The surface this minibinder covers on a universal stress protein from Halobacteria includes a strand with exposed backbone, a neighboring helix bearing nonpolar side chains, and a rim with charged residues. None of these binders has been made or assayed, so every structure and outcome is a prediction.

Target sequence: MYQDVLIPTDGSDGTRRSIEHGLAIAEQFDATVHALSIVPEGPLGTLEAEEATPAAYRAVERVQLEAEAAGVDVVTAVEHGVPHEEILAYIDAHDIEMVVMGTQGRTGIDRVLMGSVTERVVRMSDTPVVTVRLTEDLRIEDADEAERLARDALAAEDHDREAPLSEQPHRTSASWIVPFDLGDERVHVHVDAVSRETRVARPPR

Starting binder, 69 residues: SAEEFFNQLEPGSFLRKELRFYAGLSDEIKIEEDPIDPNIIEVSFYEDGHLIKSIFFRKYLLEEAKKNN

The predicted pose of the binder on its target:
Amino acid sequence: MYQDVLIPTDGSDGTRRSIEHGLAIAEQFDATVHALSIVPEGPLGTLEAEEATPAAYRAVERVQLEAEAAGVDVVTAVEHGVPHEEILAYIDAHDIEMVVMGTQGRTGIDRVLMGSVTERVVRMSDTPVVTVRLTEDLRIEDADEAERLARDALAAEDHDREAPLSEQPHRTSASWIVPFDLGDERVHVHVDAVSRETRVARPPR
Amino acid sequence: SAEEFFNQLEPGSFLRKELRFYAGLSDEIKIEEDPIDPNIIEVSFYEDGHLIKSIFFRKYLLEEAKKNN
Repeated sequence: MYQDVLIPTDGSDGTRRSIEHGLAIAEQFDATVHALSIVPEGPLGTLEAEEATPAAYRAVERVQLEAEAAGVDVVTAVEHGVPHEEILAYIDAHDIEMVVMGTQGRTGIDRVLMGSVTERVVRMSDTPVVTVRLTEDLRIEDADEAERLARDALAAEDHDREAPLSEQPHRTSASWIVPFDLGDERVHVHVDAVSRETRVARPPR
Repeated sequence: SAEEFFNQLEPGSFLRKELRFYAGLSDEIKIEEDPIDPNIIEVSFYEDGHLIKSIFFRKYLLEEAKKNN
């Protein structure tokens, strides 16, 4: 079961949300994450892009660090070109099975850049695209509630609801991570703080 | 129903599993053709009036699943 998930990222707050959701999906399905950042060329390029592309490298390094912390296999890439063109080329070259991207929300910055690129990828790619939006109303702000939902998810997958936590639950920007010790394996339950969605994931052996 | 629609996709596919997963978490699901390219399907999942996720895929994946059955 070798699946490849692409997460285009530019380091902005909007792409951080897609990273968190994409890693949760990849962890659940034991998929490899491809973190791709594009240094724009053409009409929208800047003078700083010609020196080096440190922002692009920082963006994929961030995904790499988060993937490693979650036990998810990751491949990083930085390309130069037109963002949607480079994303589409990467999908074909690496047989990407799913793309996770941010959408324009009503939250500002995402609406200008990622909406346009996301729209072009959706319309030009044969590969399914999952779009991610964070609403302003967080519905789970309490670690105890996140733990309760996580234990329900464990039971739904026929694991022991009473399993001990391997670490304290912690919150990312949009999710709670609830780690459990099942004895023979470790399990992370990702709980979306907005949607209450849960995903049971298994770190690498 | 949305469930019947998703069942037209290849059983066990990554896409079908994700669609059914979000369907179980949503109180409203919209399935629409893209207004510019009708070969693109958008499935949008809502809870309490808030858009949680949208998933876009090509319509031919429905036809491809029928051929494989």

The binder meets this surface mainly with its second helix and third strand. Each trial makes substitutions in the incumbent, the best binder so far, and is judged against it.

## Trial 1: position 58

Binder R58 forms a salt bridge with target D126 and hydrogen bonds to the backbone of target R123 and S125. What does R to Y at position 58 do?

Prediction: The substitution is disfavored by the calculation, and R58 stays. The variant cannot be placed reliably on the target. A bulky, neutral ring may suit this polar rim less well than a flexible cation.

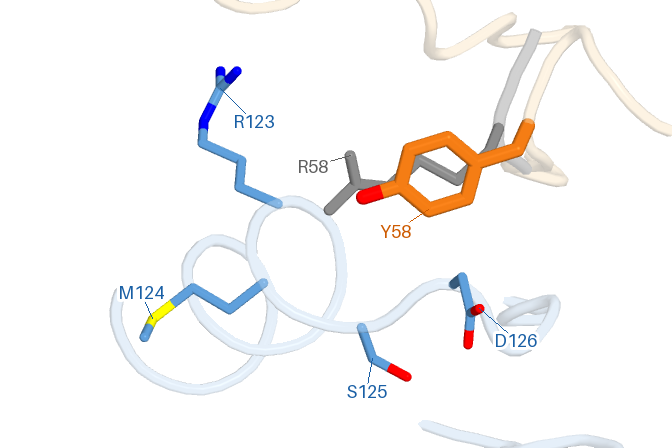
R to Y at position 58 near target R123, S125 and D126, with the old side chain gray, the new one orange and target residues blue. In every panel, a dashed line is a polar contact in that particular model; the discussion ignores those that don't recur across predictions.

## Trial 2: position 55

In the binder's third strand, I55 rests against target V130. How does I to T at position 55 fare?

Prediction: It brings a large predicted gain and becomes the incumbent. T55 still touches target V130, while binder F21 now reaches target F29 and binder Y22 meets target H21. Threonine keeps the branched shape that suits strands, but the local contacts do not explain so large a change.

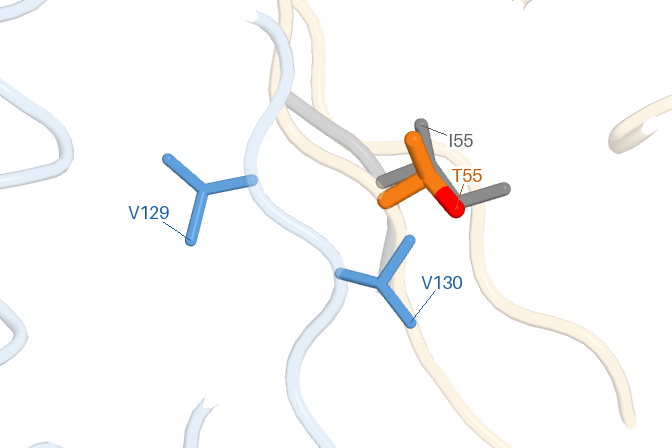
I to T at position 55, beside target V129 and V130.

## Trial 3: positions 21, 46 and 51

Binder F21 touches target Q28 and F29, binder L51 touches target R133, and binder Y46 has no consistent partner. What follows from F to R at position 21, Y to T at position 46 and L to D at position 51?

Prediction: The variant comes out far behind in the prediction, with no dependable binding geometry. Replacing three largely nonpolar side chains with polar ones could harm the interface or the binder's own fold.

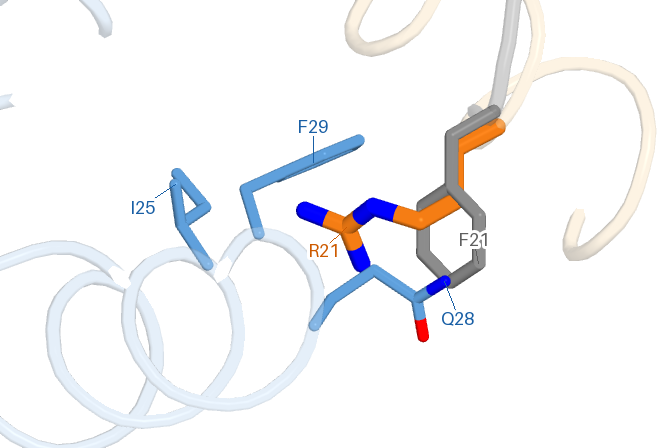
F to R at position 21, overlaid on the earlier pose near target I25, Q28 and F29.

## Trial 4: positions 18 and 34

Binder E18 lies against target M98, and binder D34 forms a salt bridge with target R123. What if both acids go, through E to V at position 18 and D to T at position 34?

Prediction: The pair is strongly favored by the calculation and is carried forward. V18 nestles among target I25, F29 and M98, while T34 has no lasting contact. Matching a nonpolar side chain to a nonpolar patch is the likely benefit, though neither substitution is tried alone.

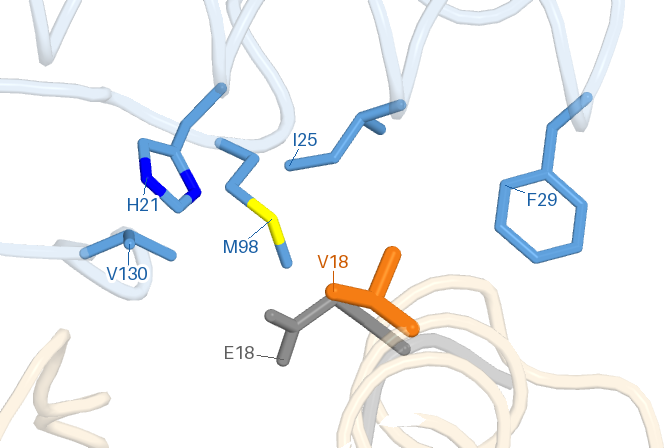
E to V at position 18, with target I25, F29 and M98.

## Trial 5: positions 17, 18 and 60

Binder K17 touches target F29, binder V18 occupies the nonpolar patch, and binder Y60 meets target D126. What comes of K to A at position 17, V to K at position 18 and Y to F at position 60?

Prediction: The result is a large predicted loss, and no trustworthy complex emerges. Burying a charge at position 18 is a plausible cause, but the other substitutions may contribute.

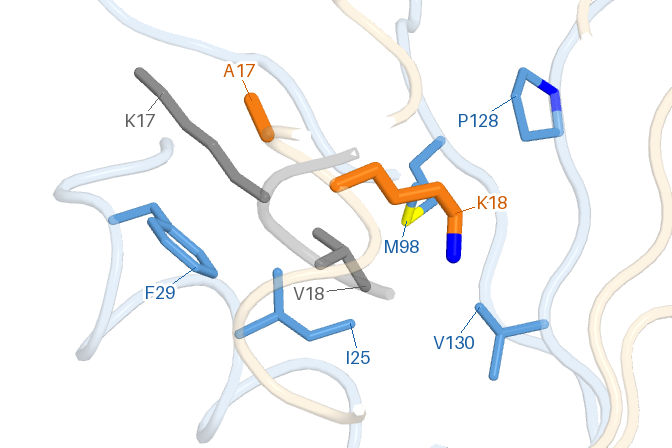
V to K at position 18 and K to A at position 17, overlaid on the earlier pose near target I25, F29 and M98.

## Trial 6: positions 14, 17 and 18

Binder F14 spans target Q3, V5, I25, F29 and M98, sharing the last three with binder V18 and target F29 with binder K17. How do F to I at position 14, K to R at position 17 and V to R at position 18 fare?

Prediction: Together they are computed to be highly unfavorable, and the binder's placement is uncertain. Isoleucine may cover less surface than the ring, and R18 would put a charge on the nonpolar patch.

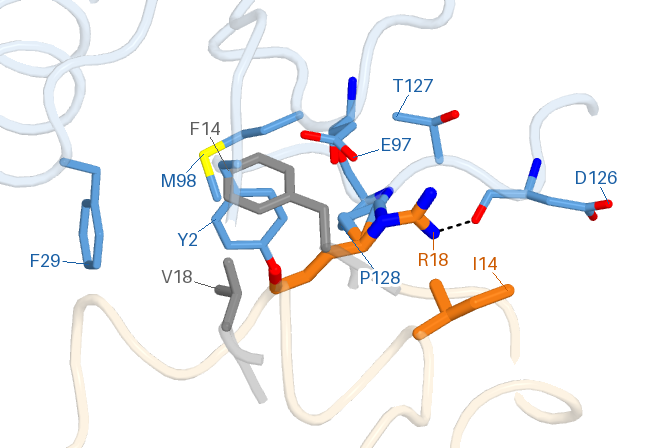
V to R at position 18 and F to I at position 14, with target F29, E97, M98 and P128.

## Trial 7: positions 17, 22 and 56

Binder K17 contacts target F29, and binder Y22 contacts target I25 and V130. Binder F56 lies on target V122 and T131, pairing its backbone with target V129. What about K to I at position 17, Y to F at position 22 and F to Y at position 56?

Prediction: The calculation strongly disfavors the set and yields no reliable contacts. Removing one hydroxyl and adding another looks conservative, yet burying an unpaired hydroxyl at position 56 could be costly. The three effects cannot be separated.

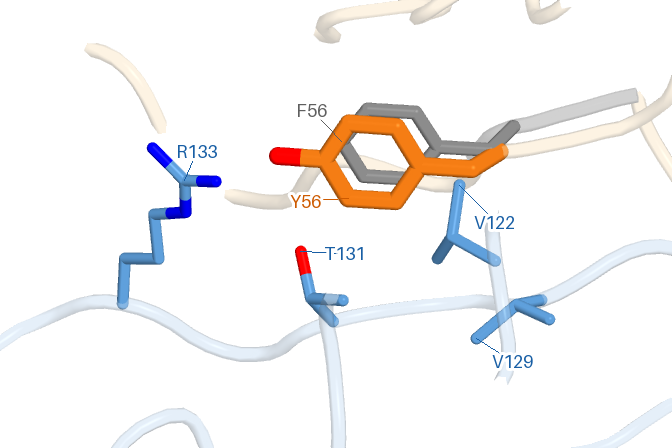
F to Y at position 56, overlaid on the earlier pose near target V122, V129 and T131.

## Trial 8: positions 21 and 52

Binder F21 sits on target Q28 and F29, and binder I52 shares a backbone hydrogen bond with target R133. What happens with F to Y at position 21 and I to W at position 52?

Prediction: A large predicted loss follows. W52 reaches target H21, V132, L134 and S173 but lacks the backbone bond, and Y21 moves to target A24. Binder L15 also leaves target P128, suggesting that the added bulk makes new contacts at the expense of better ones.

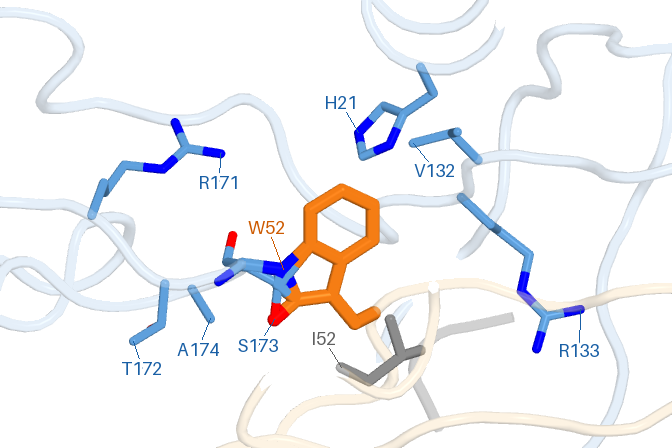
I to W at position 52, among target H21, V132, R133 and S173.

## Trial 9: position 21

The ring of binder F21 covers target Q28 and F29. What does F to K at position 21 do by itself?

Prediction: Lysine comes out far behind in the prediction, without a well-defined complex. This part of the target helix probably prefers a broad nonpolar surface to a charged tip.

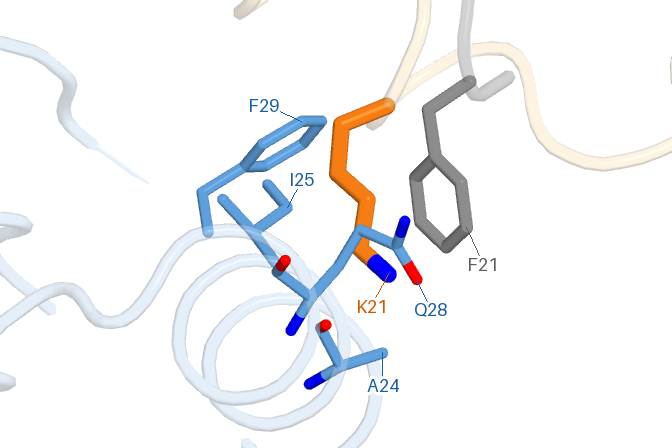
F to K at position 21, overlaid on the earlier pose near target I25, Q28 and F29.

## Trial 10: positions 17 and 21

Binder K17 and F21 both touch target F29, and the latter also meets target Q28. Where do K to Y at position 17 and F to L at position 21 lead?

Prediction: This pair is computed to be very unfavorable, leaving the binding arrangement unresolved. Leucine may lack the necessary reach, or tyrosine may crowd target F29.

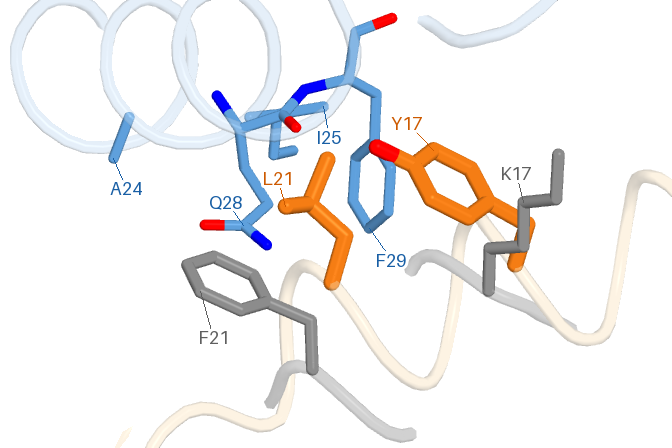
F to L at position 21 and K to Y at position 17, overlaid on the earlier pose near target Q28 and F29.

## Trial 11: position 54

Binder S54 pairs backbone to backbone with target T131. What is the effect of S to F at position 54?

Prediction: It is a predicted loss. F54 touches target M98 and V130, but the binder shifts and the backbone bond disappears. Making room for the ring probably disturbs the strand pairing.

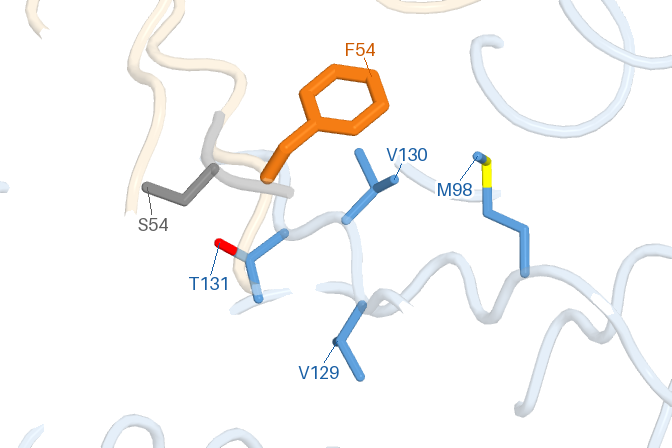
S to F at position 54, with target M98, V130 and T131.

## Trial 12: positions 15, 17 and 54

Binder L15, K17 and S54 meet target P128, F29 and T131, respectively. How does the design respond to L to M at position 15, K to A at position 17 and S to Y at position 54?

Prediction: The combination is heavily disfavored by the calculation, so the trial 4 design remains the incumbent. M15 touches target M98 and P128, while A17 only grazes target F29. Y54 hydrogen bonds to target H21, but the binder shifts and loses its backbone bond to target T131, again suggesting that a ring here upsets the pairing.

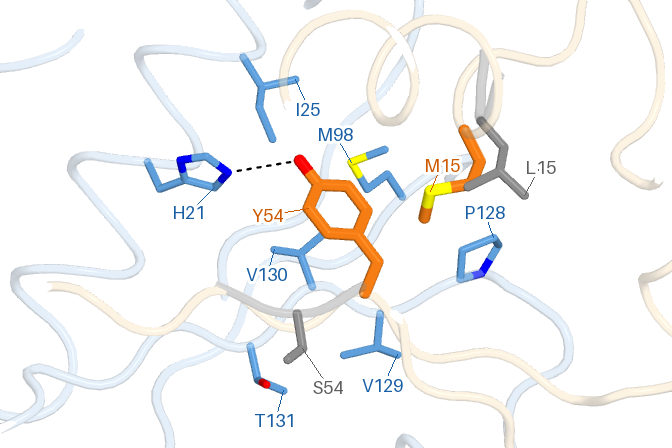
S to Y at position 54 and L to M at position 15, with target H21, M98, P128 and V130.

## Trial 13: positions 34, 53 and 55

Binder T34 has no regular partner, while binder K53 and T55 touch target H21 and V130, respectively. What results from T to D at position 34, K to P at position 53 and T to I at position 55?

Prediction: The variant comes out ahead in the prediction and becomes the incumbent. D34 restores the salt bridge to target R123, P53 and I55 both contact target V130, and binder S54 gains a hydrogen bond with target T131. Proline may stiffen the strand in a useful shape, though its share is not isolated. Isoleucine's return suggests that the advantage of T55 either depends on context or is outweighed here.

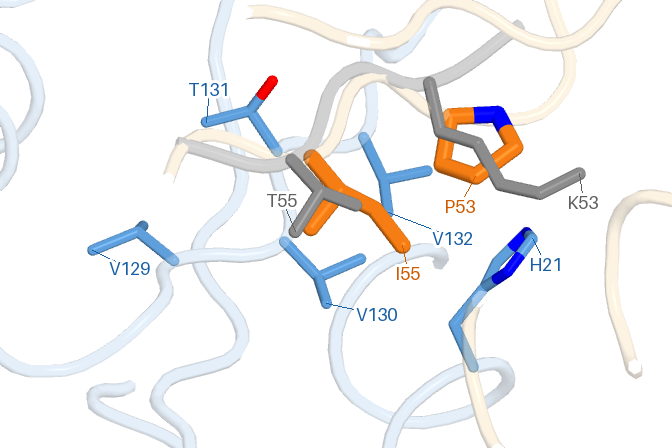
K to P at position 53 and T to I at position 55, with target H21, V130 and T131.

## Trial 14: positions 21, 36 and 58

Binder F21 touches target Q28 and F29, binder I36 leans on target R123, and binder R58 bonds to target R123, S125 and D126. What about F to M at position 21, I to T at position 36 and R to G at position 58?

Prediction: The computed outcome is about level, and the incumbent stays. M21 covers target I25, Q28 and F29, and T36 hydrogen bonds to target R123. G58 has no persistent contact, but binder Y60 engages target D126. These contacts may offset the missing arginine, so its absence alone may not explain trial 1.

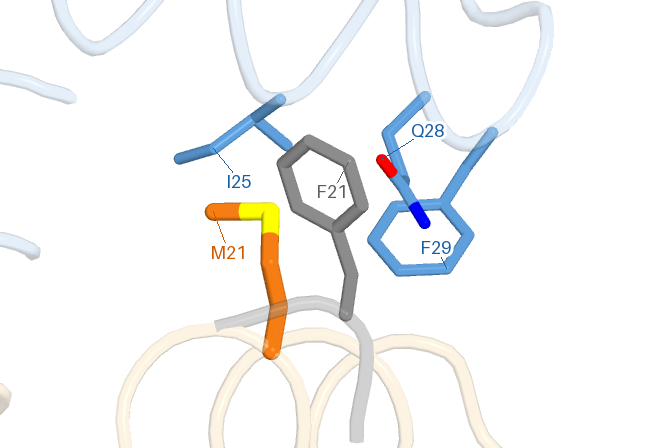
F to M at position 21, with target I25, Q28 and F29.

## Trial 15: position 17

Binder K17 lies along target F29. How does K to M at position 17 compare?

Prediction: The calculation finds little difference, and K17 is kept. Methionine touches the same ring, which suggests that the long side chain matters more than its charge.

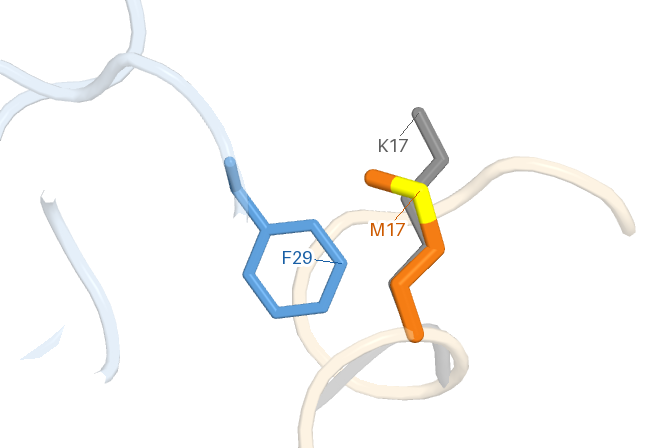
K to M at position 17 beside target F29, with the old binder overlaid on the new pose.

## Trial 16: positions 21 and 54

Binder F21 contacts target Q28 and F29, and binder S54 hydrogen bonds with target T131. What do F to W at position 21 and S to Q at position 54 bring?

Prediction: The result is a predicted near tie, and neither is adopted. W21 extends its coverage to target A24 and I25. Q54 keeps the backbone pairing but loses the additional bond to target T131, and binder P53 leaves target V130. Gains and losses may cancel, or both substitutions may be neutral.

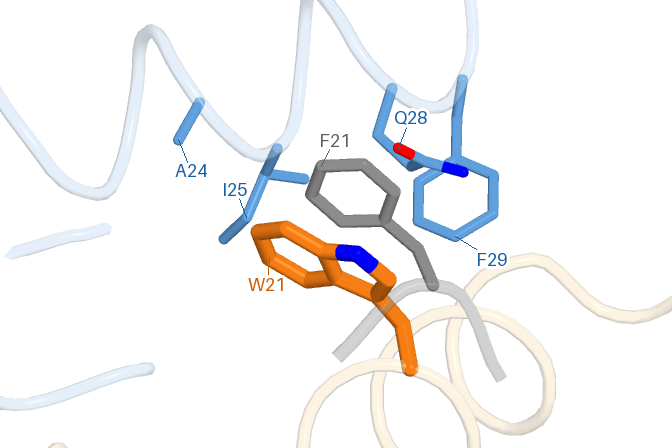
F to W at position 21, with target A24, I25, Q28 and F29.

## What the target wants

The best design overall comes from trial 13: SAEEFFNQLEPGSFLRKVLRFYAGLSDEIKIEEDPIDPNIIEVSFYEDGHLIPSIFFRKYLLEEAKKNN

It comes out far ahead of the start in the prediction, with a confidently modelled interface. Because positions 34 and 55 revert, it differs only by E to V at position 18 and K to P at position 53.

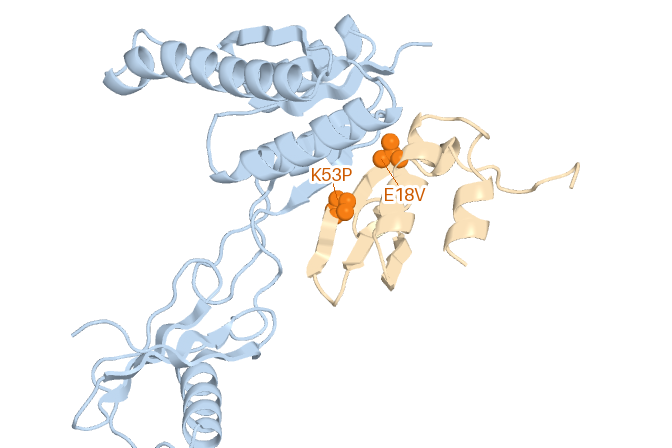
The final complex, with the target pale blue, the binder pale orange and side chains that differ from the start as orange spheres.

On the binder's helix, the predictions favor nonpolar cover for target I25, F29 and M98, supplied by F14, a compact V18 and a large side chain at position 21. Phenylalanine serves there, with methionine and tryptophan tolerated in the combinations tried. Position 17 accepts lysine or methionine, and binder Y22 hydrogen bonds to target H21.

Along the strand, they favor backbone pairing from binder S54 and F56 to target T131 and V129, with binder P53 and a branched residue at position 55 against target V130. At the rim, binder D34 and R58 complement target R123 and D126, though other changes can apparently compensate for losing either salt bridge. The predictions argue against positive charge at binder positions 18 and 21, tyrosine at 58, and bulky rings at 52 or 54 that cost backbone hydrogen bonds.